The target was a HicA family addiction module toxin from Heliorestis.

Target sequence: MKIAHRLPTLSGMDVAKVLCREGFEQRRQKGSHMRFVKVEPKAVFSVTIPGNQKDLKKGTLMGILQQAGLSKEKFLRLLSA

Starting nanobody, numbered sequentially along the chain: EVQLVESGGGLVQAGGSLRLSCAASGRTSSIEVMGWFRQAPGKERTFVARIDLFNGSTYYADSVKGRFTISRDNAKNTVYLQMNSLKPEDTAIYYCAAVTSESVGPGYNYWGQGTQVTVSS

Predicted structure:
């Protein structure tokens, strides 16, 4: 997978696993949407992921990364780790 | 929507104590994290303390650790900041903030209007 420029096709569950490794914790699920929160000492990041989508659209994935405070490049590194 | 109202501020002598309250109203069952911030004259707003309402974990800025305690009243959707051993450096407007289940992205998405705390020497 090329670092920096291309996001692969991923499911909501794939993204959720990466967020958990990055320190996010799952909150109560609302329907098919999974909610994740990272509560750092001074900051909070809130993310919602559609849990029943096997092929996230790239725009949706980029929105999730923005909510999580993750760059595309960092996310790709976390996927390959 | 959530509204936050702070109360309990005032004038107190150094070494004294105050208890701030933050009453939440509206869709209060959606609140996941509550925190306290403060802003001294001419300075940026800074973090004081927060409580994660899902697991009860707390965190404090180093400058207040051991002197301030954040707590919640489960029945009233109210969060408190007990401030002991107050110093003139604690003088600031104190703001309550919340993260709700409808929040997306970084940061706290609801804020109160603040309550003034003044600590005289």
């Amino acid at each position: 997978m090329k670092i920096a420029h291309r996001l692969p096709t991923l499911s909501g569950m794939d993204v959720a696993k990466v967020l958990c490794r990055e320190g996010f914790e799952q909150r109560r699920q609302k329907g098919s949407h999974m909610r994740f929160v990272k509560v750092e000492p001074k900051a909070v990041f809130s993310v919602t992921i559609p849990g029943n989508q096997k092929d996230l659209k790239k725009g949706t994935l980029m929105g999730i990364l923005q909510q999580a405070g993750l760059s595309k490049e960092k996310f790709l590194r976390l996927l390959s780790a | 929507e959530v509204q936050l109202v702070e109360s309990g501020g005032g004038l107190v002598q150094a070494g004294g104590s105050l208890r701030l309250s933050c009453a939440a109203s509206g869709r209060t069952s959606s609140i996941e994290v509550m925190g306290w911030f403060r802003q001294a004259p001419g300075k940026e707003r800074t973090f004081v303390a927060r409580i994660d309402l899902f697991n009860g974990s707390t965190y404090y800025a180093d400058s207040v650790k051991g002197r301030f305690t954040i707590s919640r009243d489960n029945a009233k959707n109210t969060v408190y900041l007990q401030m002991n051993s107050l110093k003139p450096e604690d003088t600031a407007i104190y703001y309550c903030a919340a993260v709700t289940s409808e929040s997306v992205g970084p940061g706290y998405n609801y804020w109160g209007q603040g309550t003034q705390v003044t600590v005289s020497s």

Nothing here was measured; every structure and every outcome was a computed prediction.

## Round 1: R50V

We begin in the binder's CDR2, where R50 lay against target V39 and was replaced by valine. Versus the starting design, R50V was predicted to bind far better, and it became the current lead.

The valine still touched V39, and now binder D52 and Y59 did too. Binder N55 gained a hydrogen bond to target E25, and the binder's R27 was no longer near the like charge of target K30. A compact, nonpolar side chain probably suited V39 better than a long, charged one, letting its neighbours settle in.

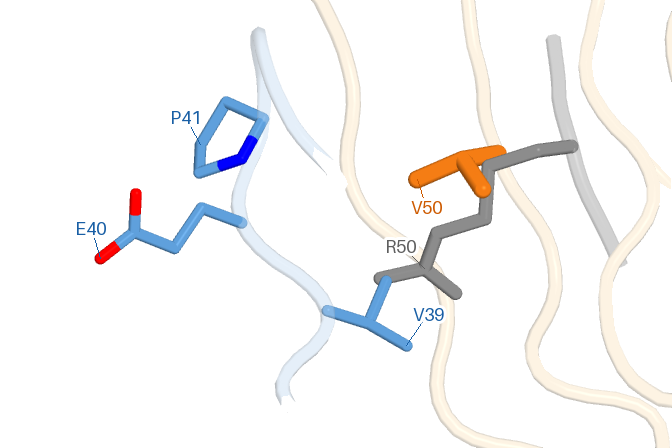
R50V near target V39, E40 and P41, with the old side chain gray, the new one orange and target residues blue. Throughout, dashed lines are the polar contacts of just the one model drawn; the text follows the consensus of the predictions, so the two can differ.

## Round 2: E32M

Over in CDR1, E32 touched target R27 and formed a salt bridge with target R35. With E32M, predicted binding worsened sharply, and the mutation was dropped.

Methionine reached target R27 and V37, but the salt bridge was gone, as was the hydrogen bond from binder T100's backbone to R35. A new backbone bond from binder S103 to target S46 apparently could not repay the loss of an acid beside two arginines.

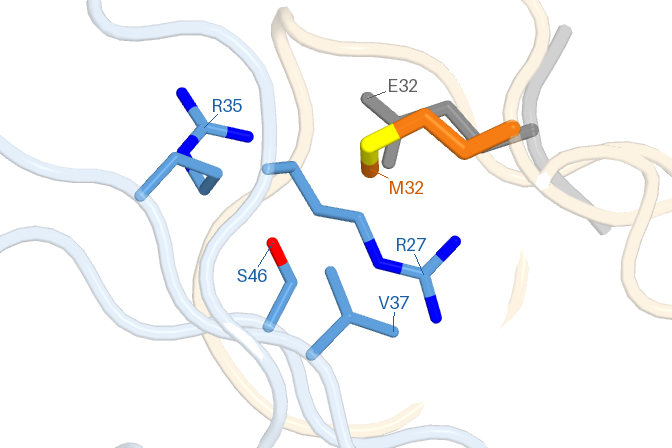
E32M among target R27, R35, V37 and S46.

## Round 3: Y59G, S101T and S103T

Here three mutations came together. Binder Y59 had rested on target V39 and P41, while S101 and S103, in CDR3, hydrogen-bonded to target R35 through their backbones. With Y59G, S101T and S103T made, the binder was expected to bind better, and this became the current lead.

Glycine made no lasting contact, and both threonines kept the backbone bonds. So the contacts did not explain the gain, and no single mutation could take the credit.

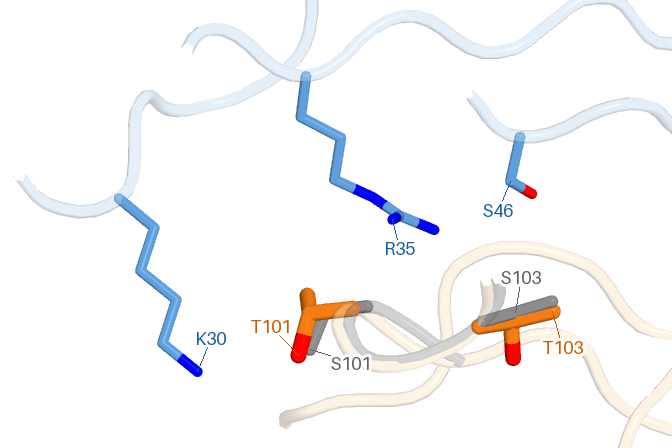
S101T and S103T beside target K30, R35 and S46.

## Round 4: E102D

Binder E102 formed a salt bridge with target K30. This round tried E102D, one carbon shorter, and modelled binding held steady. The current lead stayed.

Aspartate still bridged to K30, which suggested that either acid could reach that flexible lysine.

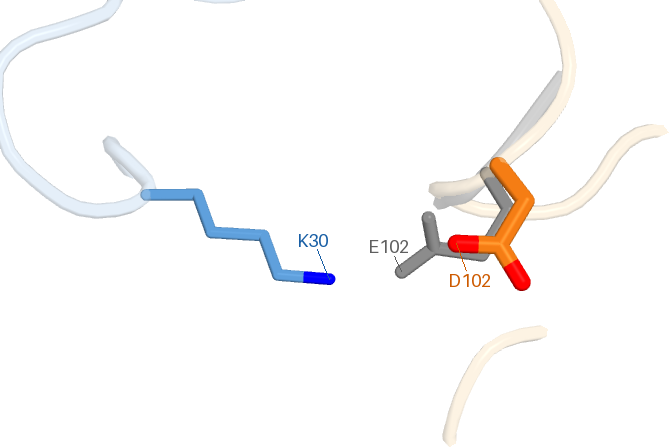
E102D with target K30.

## Round 5: V99T, E102D and V104T

Now E102D returned, opposite target K30, along with V99T and V104T, whose valines had touched target V44 and Q67, respectively. The model said the interface was about as strong as before, and none was kept.

Both threonines preserved those contacts, probably because threonine is shaped much like valine. D102 only grazed target K30 and R35, while binder T103 gained contact with target S46. The K30 salt bridge seemed dispensable in this setting.

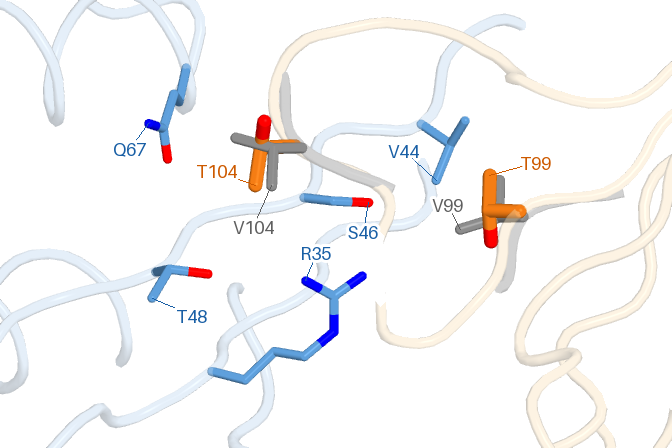
V99T and V104T with target R35, V44, S46 and Q67.

## Round 6: N55K, G105D and P106D

These mutations added three charges. Binder N55 had hydrogen-bonded to target E25, G105 had paired backbone to backbone with target S46, and P106 had leaned on target F45. Against the current lead, the trio was predicted to bind far worse and was discarded.

Notice that K55 gained a salt bridge to E25 and both aspartates kept the old contacts, though binder V33 lost touch with target V39. Perhaps charges pressed against the target's strand were costly, or the loop needed glycine's freedom to bend. The round could not separate the causes.

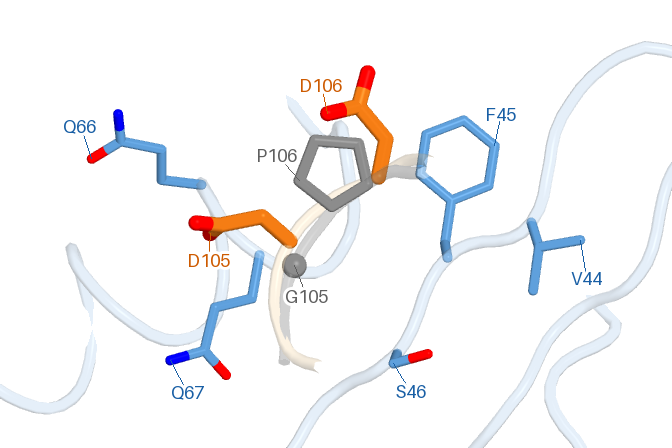
G105D and P106D along target V44, F45 and S46.

## Round 7: G59Y, V99R and T101V

Binder G59 had no regular partner, V99 touched target V44, and T101's backbone bonded to target R35. With G59Y, V99R and T101V, computed binding worsened greatly, so the current lead stood.

Tyrosine met target V39, arginine hydrogen-bonded to target S46 and the backbone of V44, and valine kept the bond to R35. But elsewhere, binder E32 stopped touching target R27, V33 left target V39, and T100 lost its bond to R35. One plausible reading is that a bulky positive residue near R35 disturbed its neighbours, although V99R was not isolated.

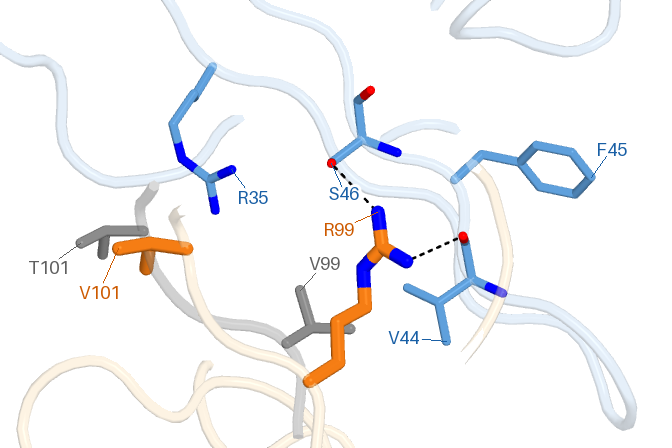
V99R and T101V near target R35, V44, F45 and S46.

## Round 8: V104T

What about V104T alone, where the binder's valine lay against target Q67? With that mutation made, the binder was expected to bind equally well, and valine stayed.

Threonine touched Q67 too. That polar partner seemed content with either a methyl or a hydroxyl group.

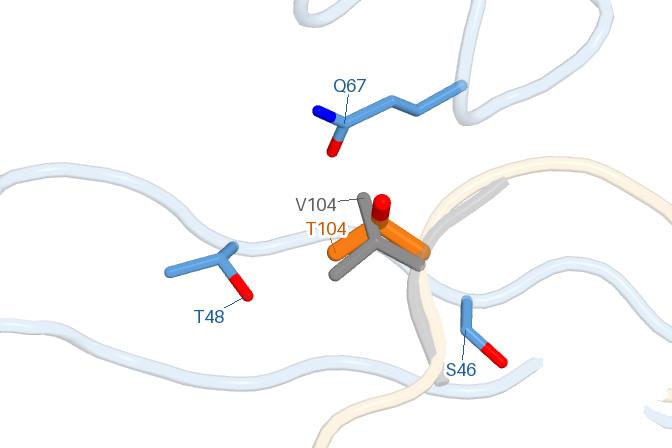
V104T beside target S46, T48 and Q67.

## Round 9: V99I

Binder V99 sat against target V44. Isoleucine was tried, adding one carbon, and binding stayed level in the model. V99I was not carried forward.

The contact with V44 remained and nothing new appeared, suggesting room for a little extra bulk but no reward for it.

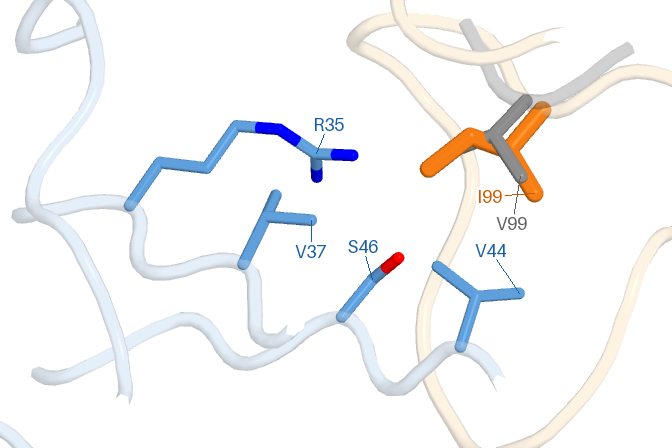
V99I among target R35, V37, V44 and S46.

## Round 10: V104M

Back at the valine touching target Q67, V104M brought in a longer, more flexible side chain. According to the model, it left the interface intact, and the current lead was unchanged.

Methionine met Q67 just as valine and threonine had, so this position appeared fairly permissive about shape.

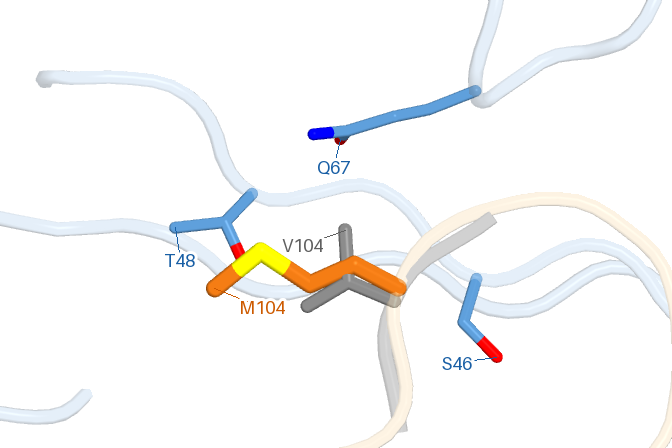
V104M next to target S46, T48 and Q67.

## Round 11: V50R

Next, V50R put the original arginine back in place of the valine resting on target V39. Compared with the current lead, it was predicted to bind far worse, and valine was retained.

Arginine still touched V39 and even hydrogen-bonded to the backbone of target E40, yet binder V33 lost its contact with V39. As in round 1, the large side chain probably kept its neighbours from fitting closely.

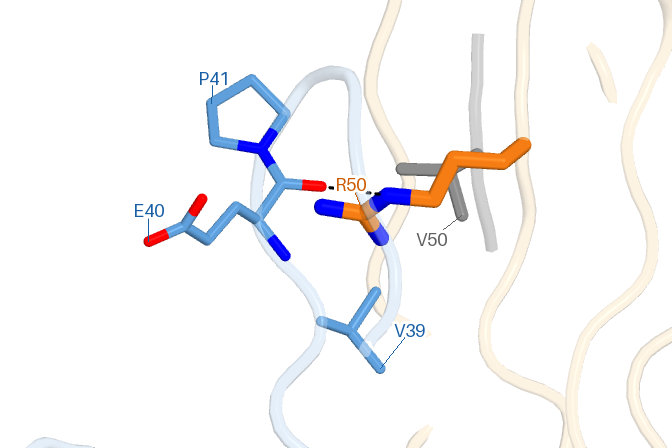
V50R against target V39, E40 and P41.

## Round 12: P106L

Binder P106 lay against target F45. With P106L, predicted binding held, and proline stayed in the current lead.

Leucine kept the F45 contact. Proline's rigid ring therefore seemed unnecessary, at least when another nonpolar side chain took its place.

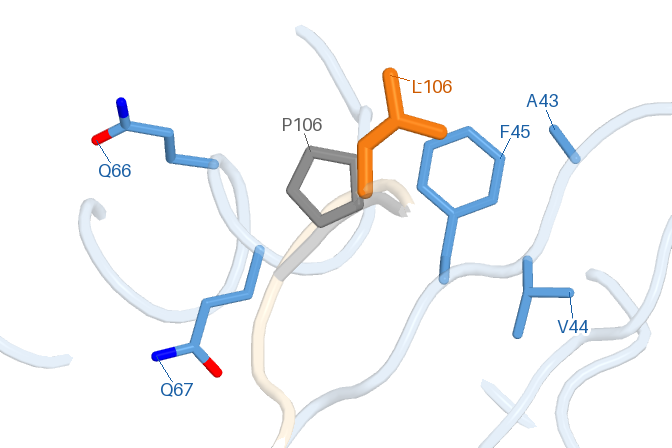
P106L near target V44, F45, Q66 and Q67.

## Round 13: E32K, T100Y and G107M

Recall that binder E32 touched target R27 and bridged to target R35. T100's backbone also bonded to R35, and G107 paired with the backbone of target V44. Once E32K, T100Y and G107M were made, the binder was expected to bind far worse, and all three were dropped.

The model could not place this binder reliably, so there were no new contacts to read. Lysine may have been repelled by the arginines, or the two larger residues may have crowded CDR3.

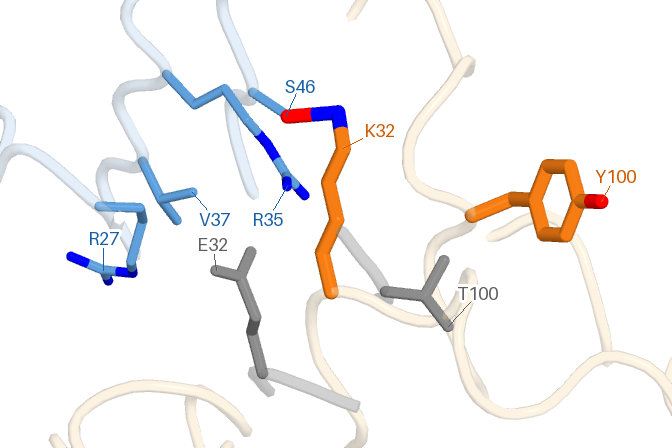
E32K and T100Y with target R27, R35, V37 and S46.

## Round 14: E32Y, E102Q and Y108W

Binder E32 and E102 formed salt bridges with target R35 and K30, respectively, and Y108 touched target V44. E32Y, E102Q and Y108W were tried together, and modelled binding fell steeply. None was kept.

Again, the placement was too uncertain to interpret. Losing the acid at position 32 would fit round 2, but the other mutations could also have contributed.

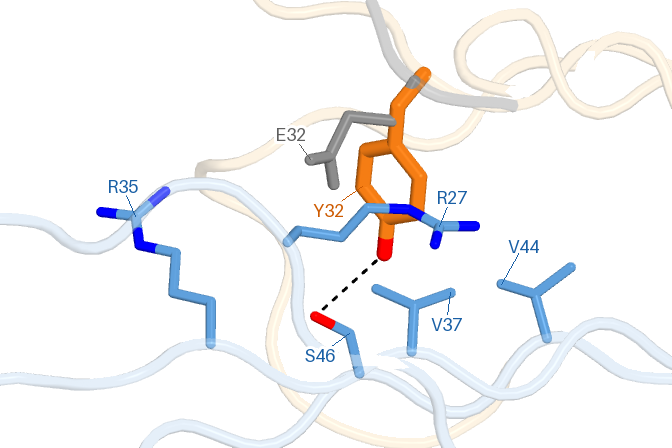
E32Y among target R27, R35, V37 and V44.

## Round 15: F54I

In CDR2, F54 rested on target R27, and F54I removed its aromatic ring. The model said the interface was about equally strong, so phenylalanine remained.

Isoleucine touched R27 as well, implying that nonpolar bulk against the arginine could stand in for the ring.

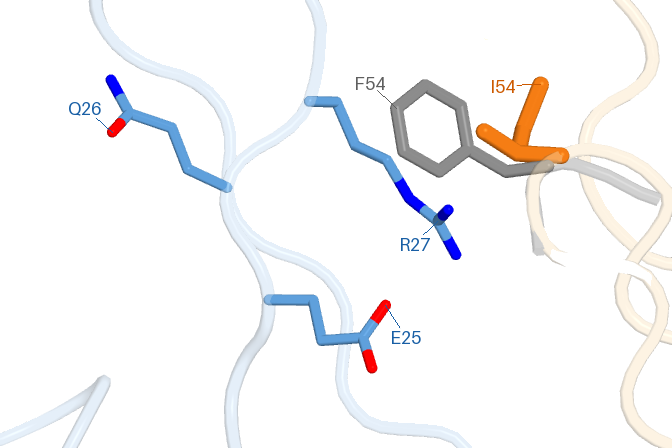
F54I beside target E25, Q26 and R27.

## Round 16: N55H

Next door, binder N55 hydrogen-bonded to target E25. Versus the current lead, N55H was predicted to bind about as well, and it was not adopted.

Histidine kept that bond, presumably serving as the donor just as asparagine had. Binder V33 lost contact with target V39 here too, so that loss alone probably did not explain the earlier large drops.

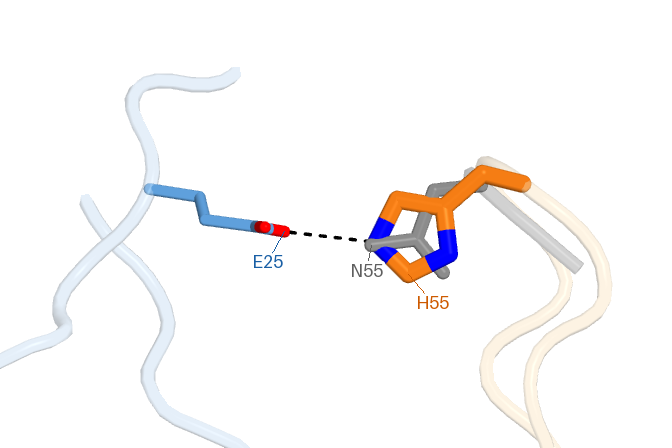
N55H with target E25.

## What this target wants

The best design overall came from round 3. It carried R50V, Y59G, S101T and S103T, and was predicted to bind far better than the start, with a confidently modelled interface.

Final sequence: EVQLVESGGGLVQAGGSLRLSCAASGRTSSIEVMGWFRQAPGKERTFVAVIDLFNGSTGYADSVKGRFTISRDNAKNTVYLQMNSLKPEDTAIYYCAAVTTETVGPGYNYWGQGTQVTVSS

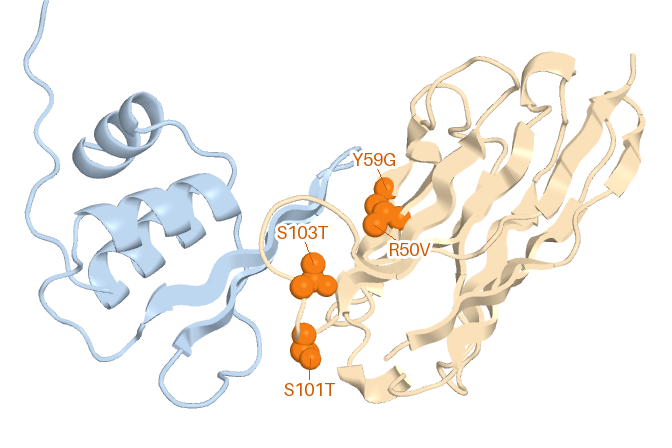
The whole final complex, with the target pale blue, the binder pale orange and side chains that differ from the start as orange spheres.

So what should you take away? The predictions most clearly favored two things in the binder: a small nonpolar residue at position 50, against target V39, and an acid at 32, beside target R27 and R35. Around them, binder D52 bridged to R27, while CDR3 gripped largely through its backbone, with positions 100, 101 and 103 bonding to R35, and G105 and G107 pairing with target S46 and V44.

Elsewhere the predictions allowed some choice: phenylalanine or isoleucine at binder position 54, a hydrogen-bond donor at 55, a compact branched residue at 99, either acid at 102, valine, threonine or methionine at 104, and proline or leucine at 106.

They argued against arginine at 50 and against giving up the acid at 32. More tentatively, since these came only in combinations, they disfavored arginine at 99, acids at 105 and 106, and bulky residues at 100 and 107.